Designing a minibinder against a DUF1854 domain-containing protein

The target is a DUF1854 domain-containing protein from a Planctomycetota bacterium.

Target sequence: MSGSEGVPAITLARALDRVTAAIDGRPPVPVRLVWARPITGRGQDIALLDDQKTCLAMVGGLAVFAPASRAIAEEELGRRYCIAAITSVHAVRVEFGNRYWDVETDRGRRRFLLREPGKNLTRVSEDHVLIRDTLGNRYVIASLAALDPRSRIEAIRAL

Starting binder: GKIKRIRIDGDEIEIEFEIENPESFFKDLFDLDFDDEDVDWESLFKHRIKRELSKYAKKVKVKVKRKGNILRVSIRLSR

Structure prediction before any mutation:
């Protein structure tokens, strides 16, 4: 079904809380959009994955999409990869399995709930931490050592 | 990877090569976050090759076959 020019024709639409893709004229199927290299090469190589995480298509960037589809792709990728960099920590409160964070980030102040830290907190190194809250928002502490001492003490409570 | 065969026949080119330790190779090539670690790496790789080579060829067919710890890749291009 790929065209002879090698660029797939993809139409994105929203249906029933899902994004669907019609690829090369085929019937729409639910997809998720991901950057294939979200850490080292964001802005390149967008993969469309089905519910079984199989890649159905890959395109070289947002510009491949027609305007309506591009808007959907921008929104979905933006939501998925919105990572707020924590610059200071006002408080972390631990209650049972709940970790309530109150932080400053490069995107403003955020208050969020971290649950199941074995799944939603990743120590990339002793000093570098990735966090996903219960709503799916993502945060990074690029360096625990670079936080002011109070912020570091608070952050350690949830680690 | 080790190239096993290259054949040129008019406007058609066939390339076969092998990649050892494909899991390590995929993790170096793709740095997906922790939600995507269960992705079908072979499908990603196949589409990545197809997209890159389609810049140079009218038709690109890529076959990827795992055999133990070796990934065999067959590519057919026509201009």
């Amino acid at each position: 079904m790929s065209g002879s020019e090698g660029v797939p024709a993809i139409t994105l639409a929203r249906a029933l809380d899902r994004v669907t893709a019609a690829i090369d004229g085929r019937p729409p199927v639910p997809v998720r959009l991901v950057w294939a290299r979200p850490i080292t090469g964001r802005g390149q190589d967008i993969a469309l994955l089905d519910d079984q995480k199989t890649c159905l298509a890959m395109v070289g960037g947002l510009a491949v999409f027609a305007p309506a589809s591009r808007a959907i792709a921008e929104e979905e990728l933006g939501r998925r990869y919105c990572i707020a960099a924590i610059t200071s920590v006002h408080a972390v409160r631990v209650e049972f399995g709940n970790r309530y964070w109150d932080v400053e980030t490069d995107r403003g102040r955020r208050r969020f709930l971290l649950r199941e830290p074995g799944k939603n907190l990743t120590r990339v190194s002793e000093d570098h931490v990735l966090i996903r809250d219960t709503l799916g928002n993502r945060y990074v502490i690029a360096s625990l050592a670079a936080l002011d001492p109070r912020s570091r003490i608070e952050a350690i409570r949830a680690l | 990877g080790k190239i096993k065969r290259i054949r040129i026949d008019g406007d058609e080119i066939e390339i076969e090569f092998e990649i050892e330790n494909p899991e390590s190779f995929f993790k170096d090539l793709f740095d997906l976050d922790f939600d995507d670690e269960d992705v079908d790496w072979e499908s990603l790789f196949k589409h990545r090759i197809k997209r890159e080579l389609s810049k140079y060829a009218k038709k690109v067919k890529v076959k990827v076959k795992r055999k133990g710890n070796i990934l065999r890749v067959s590519i057919r291009l026509s201009r």

All structures and effects of sequence changes here are inferred from computation, not measured.

Q: Are the binder substitutions F34E and R51L, taken together, positive, negative or null for affinity?

A: Strongly positive, by prediction. Binder position 51, in helix 2, gives up a salt bridge to target D45, but leucine still lies against target M58, V59 and G60, a nonpolar patch that plausibly suits it. In the binder's loop, E34 loses the contacts F34 made with target L130 and R132. Neither substitution can be credited alone, and this mutant becomes the current lead.

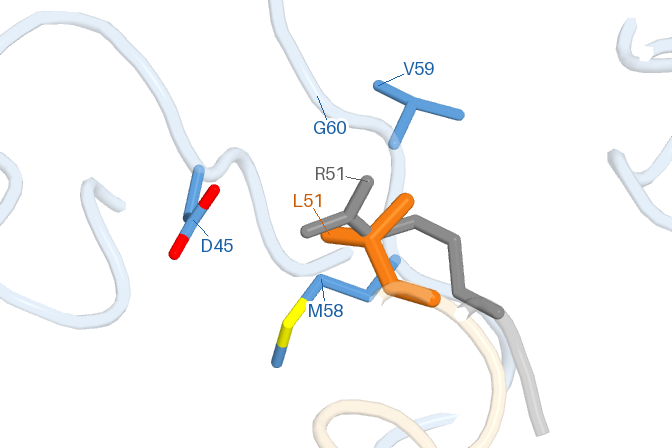
R51L is shown with the old side chain gray, the new one orange, and target D45, M58, V59 and G60 blue. Dashes in these pictures mark polar contacts in a single prediction; a bond that most other predictions lack is treated as absent in the text.

Q: Is binding lost with R48F and S54A?

A: No, predicted binding is preserved, and the current lead stays. F48 rests against target R37, D45 and M58, shedding both arginine's salt bridge to D45 and its like-charge approach to R37, effects that may cancel. A54 loses serine's hydrogen bond to the target G6 backbone.

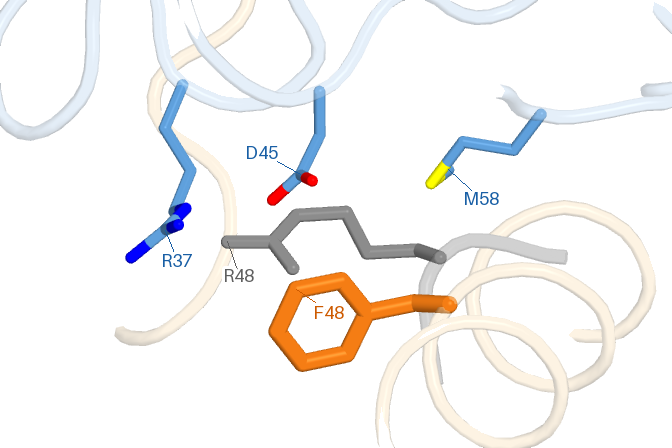
R48F is shown with target R37, D45 and M58.

Q: How do L29F and S43H change affinity for the target?

A: They are predicted to lower it sharply. Binder position 29 only grazes target R37 either way. S43 hydrogen-bonds to the target C55 backbone, whereas H43 sits against target T54, and binder H47 loses its bond to the target L56 backbone. Histidine may be too bulky for serine's place.

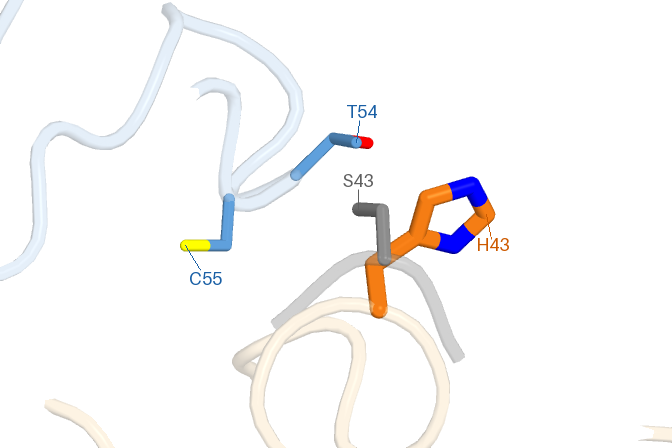
S43H is shown with target T54 and C55.

Q: Is the effect of F30W with D36N enhancing, neutral or detrimental?

A: Detrimental to computed affinity. F30 lies against target A36, while the larger W30 only brushes target A36 and R37. N36 exchanges a salt bridge with target R80 for a hydrogen bond to target R32. Either looser packing or the missing charge could be responsible.

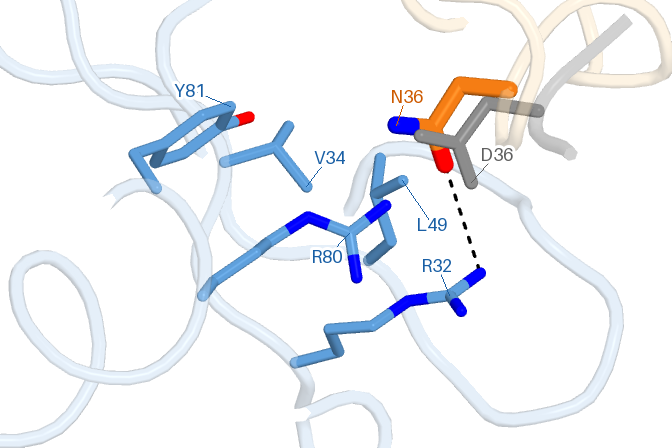
D36N is shown near target R32 and R80, with the old binder laid onto the new pose.

Q: How would you rate D35N with L51M: positive, negative or null?

A: Null for predicted affinity, so neither is kept. M51 covers target M58, V59 and G60 as leucine does, suggesting that either nonpolar side chain serves. N35 loses a backbone hydrogen bond to target K53, and binder D33 loses its salt bridge to target R80, at no evident net cost.

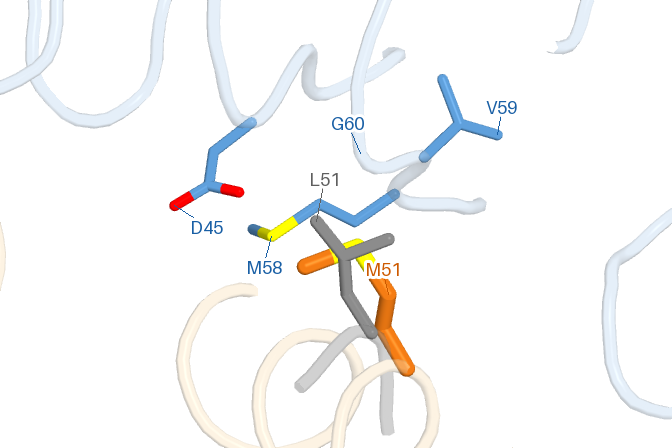
L51M is shown with target D45, M58, V59 and G60.

Q: Do H47I and L51N cost any binding?

A: Yes, predicted binding declines steeply. In the current lead, H47 hydrogen-bonds to the backbone of target C55 and L56, and L51 covers target M58 through G60. The mutant cannot be placed reliably, so its contacts are unknown. Polar asparagine may be a poor match for that nonpolar patch.

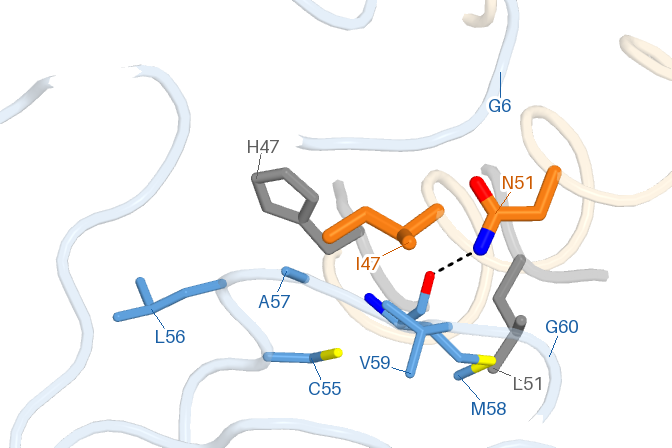
H47I and L51N are shown with target G6 and C55 through G60.

Q: What do S43Q and R48S do to affinity?

A: They are expected to lower it. Q43, like histidine earlier, leaves target C55 for T54 and forfeits the hydrogen bond. S48 still touches target M58 but has no salt bridge to target D45, and its small size may offer little in return.

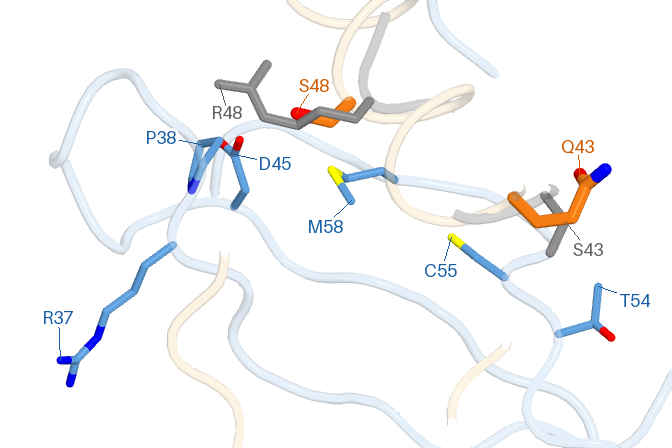
R48S and S43Q are shown with target R37, D45, T54, C55 and M58.

Q: Would you classify K2R with R48Y as enhancing, neutral or detrimental?

A: Enhancing for modelled affinity, and this mutant becomes the current lead. Binder position 2 has no stable target contact before or after. Y48 stays against target M58 and removes the positive charge near target R37, though the salt bridge to target D45 goes too. A large uncharged residue may suit this mixed-charge site, but the phenylalanine mutant brought no gain, and K2R could contribute.

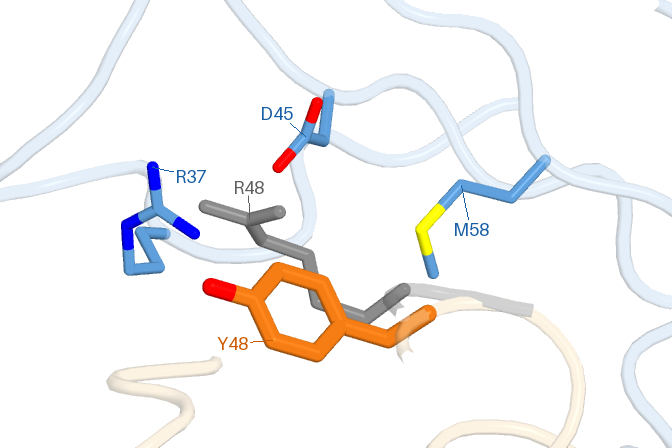
R48Y is shown with target R37, D45 and M58.

Q: Do K27D and F30Y rate as positive, negative or null?

A: Strongly negative for predicted affinity. Binder position 27 makes no lasting target contact in either form. Y30 leaves target A36 and only skims target P38, while binder L32 also loses A36. Despite new contacts elsewhere, this result and the tryptophan mutant suggest that the loop sits best with phenylalanine.

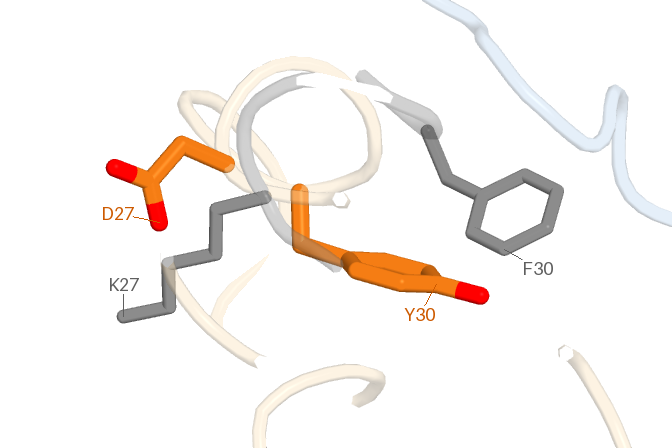
F30Y and K27D are shown with the old binder laid onto the new pose and no target residue near enough to draw.

Q: Is binding lost with H47M and E52Q?

A: No, computed binding holds about level, and the current lead is unchanged. M47 loses the hydrogen bond to the target C55 backbone but extends its packing to target M58, which may compensate. Q52 removes a negative charge near target D45, without a net gain for the pair.

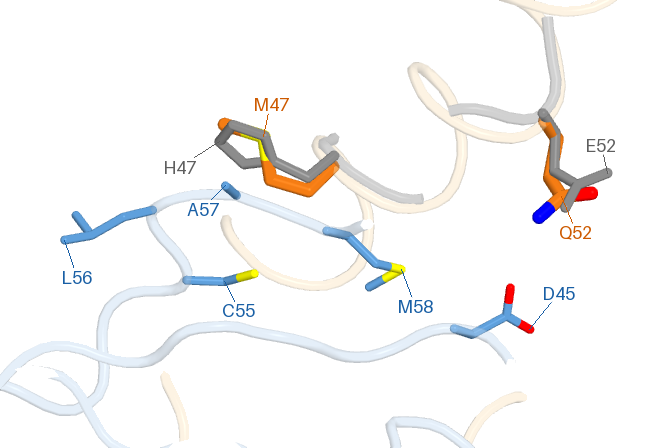
H47M and E52Q are shown with target D45 and C55 through M58.

Q: How does affinity respond to D31E and S54Y?

A: It is predicted to rise, and both join the current lead. The longer E31 keeps aspartate's hydrogen bonds to target I39 and T40, adding contact with target P38 and a backbone-to-backbone bond with target A36. Where S54 touched only target G6, Y54 spreads across target E5, G6 and V7 and hydrogen-bonds to the G6 backbone. Greater reach at either site could explain the gain.

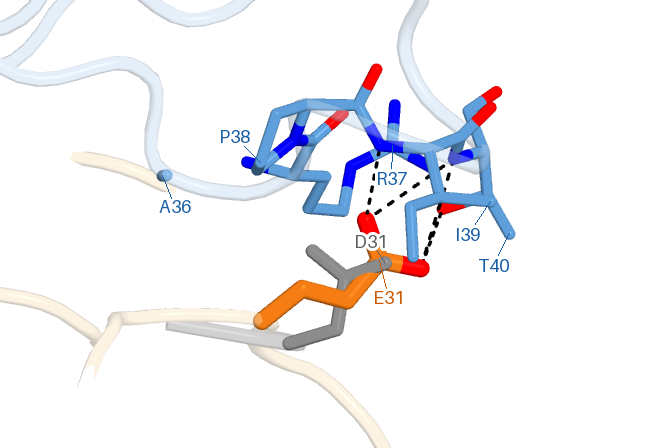
D31E is shown with target A36 through T40.

Q: Is D40R with S43A enhancing, neutral or detrimental?

A: Detrimental, by prediction. R40 keeps the backbone pairing with target K53 and adds hydrogen bonds to target Q52 and T54. However, A43 has no hydroxyl to bond with target C55, and binder V60 loses its backbone pairing with target E5. Since alanine is small, the trouble with replacing S43 may go beyond bulk.

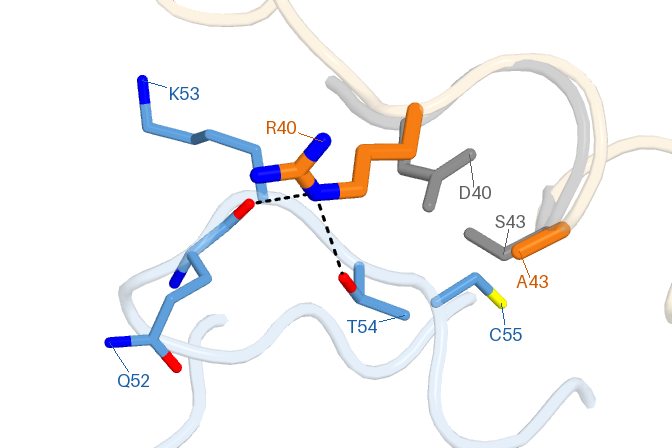
D40R and S43A are shown with target Q52 through C55.

Q: Are D35E and D38E positive, negative or null for affinity?

A: Null, as computed, so both aspartates stay. Binder position 35 swaps salt bridges with target R132 and R138 for pairing with target R80, and E38 loses the bridge to target K53. With charge conserved, the exact partners on this basic surface may matter little.

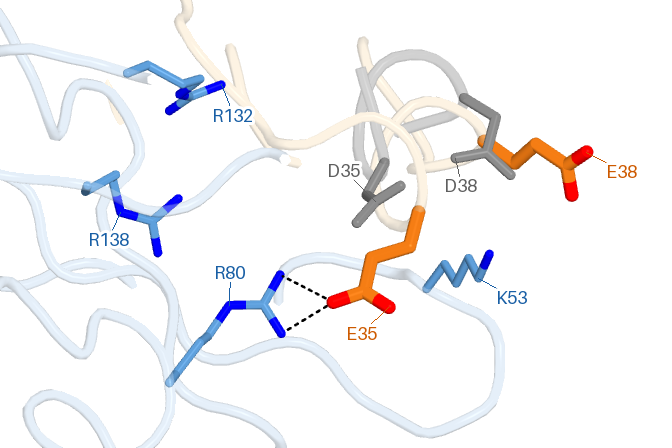
D35E and D38E are shown with target K53, R80, R132 and R138.

Q: Is any binding lost with E31Q and L44I?

A: Yes, modelled binding declines. Q31 keeps its bonds to the target backbone but loses contact with target R37 and the bond to the target T40 side chain. I44 stays on target C55 while trading target M58 for L49. Binder D35 and D36 also lose salt bridges, so the cost may be spread around.

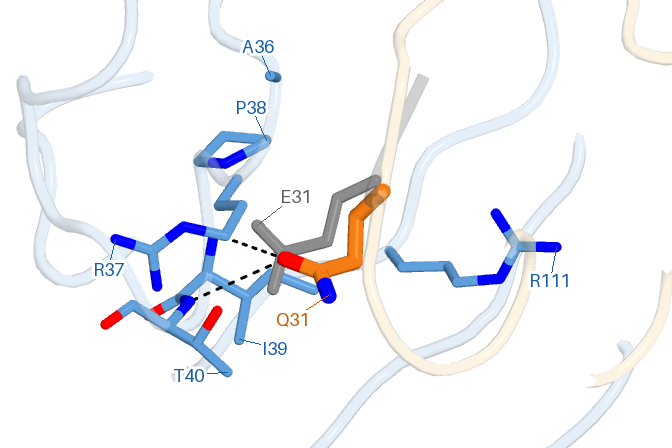
E31Q is shown with target A36 through T40 and R111, with the old binder laid onto the new pose.

Q: How do E31M and E52I change affinity?

A: They are predicted to leave it about the same, and neither is adopted. M31 loses all of glutamate's hydrogen bonds and touches only target I39. I52 removes the like charge beside target D45 and makes no stable contact. The contacts do not readily explain why so much can be given up.

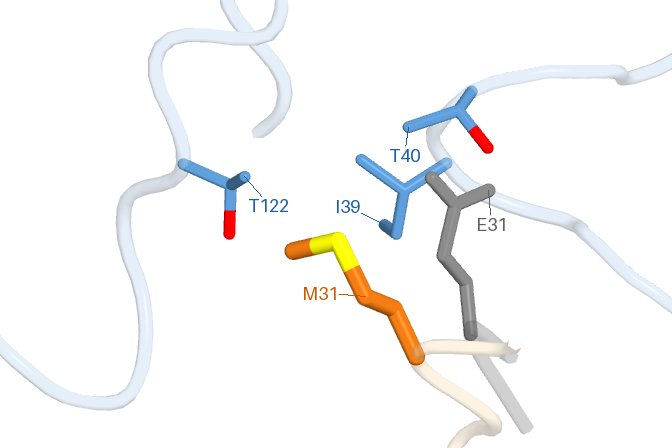
E31M is shown with target I39, T40 and T122, with the old binder laid onto the new pose.

Q: How would you classify S43F with L44D: enhancing, neutral or detrimental?

A: Severely detrimental to predicted affinity. In the current lead, S43 bonds to target C55, and L44 lies against target C55 and M58. No trustworthy bound arrangement emerges for the mutant. Plausibly, phenylalanine crowds the site while aspartate puts a charge against nonpolar surface.

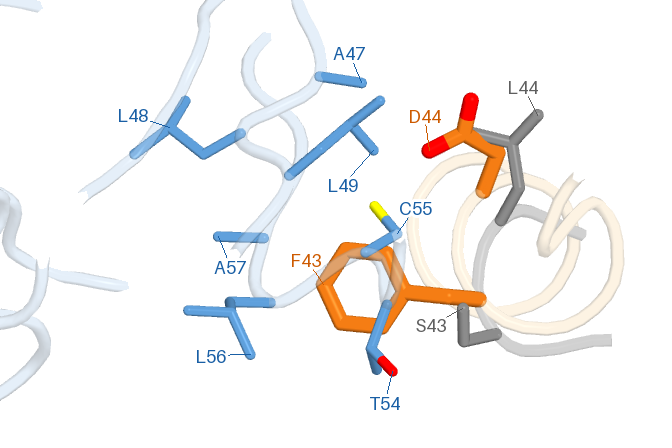
L44D and S43F are shown near target L49 and T54 through A57, with the mutant laid onto the earlier design's pose.

The best design carries K2R, D31E, F34E, R48Y, R51L and S54Y. Its interface is modelled with confidence, and it is predicted to bind far better than the starting binder.

Final binder: GRIKRIRIDGDEIEIEFEIENPESFFKDLFELDEDDEDVDWESLFKHYIKLELYKYAKKVKVKVKRKGNILRVSIRLSR

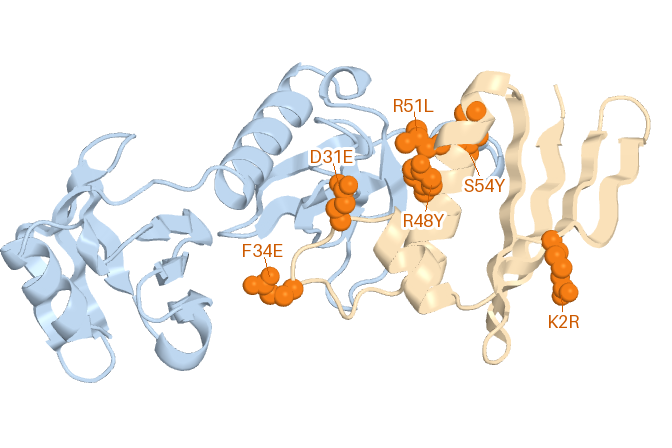
The final complex is shown with the target pale blue, the binder pale orange and the changed side chains as orange spheres.

Along binder helix 2, the predictions favor a largely nonpolar face against target C55 through G60: leucine at 44, histidine or methionine at 47, tyrosine at 48, and leucine or methionine at 51. They also favor serine at 43 to bond with the target C55 backbone, and tyrosine at 54 to cover target E5 through V7.

In the binder's loop, they favor F30 against target A36, E31 beside target I39 and T40 (though methionine is tolerated alongside E52I), and acidic residues at 33, 35, 36 and 38 facing target R32, K53, R80, R132 and R138. They argue against replacing S43, enlarging F30, or placing aspartate at 44 or asparagine at 51. Because the substitutions come in pairs, each single-position preference remains an inference.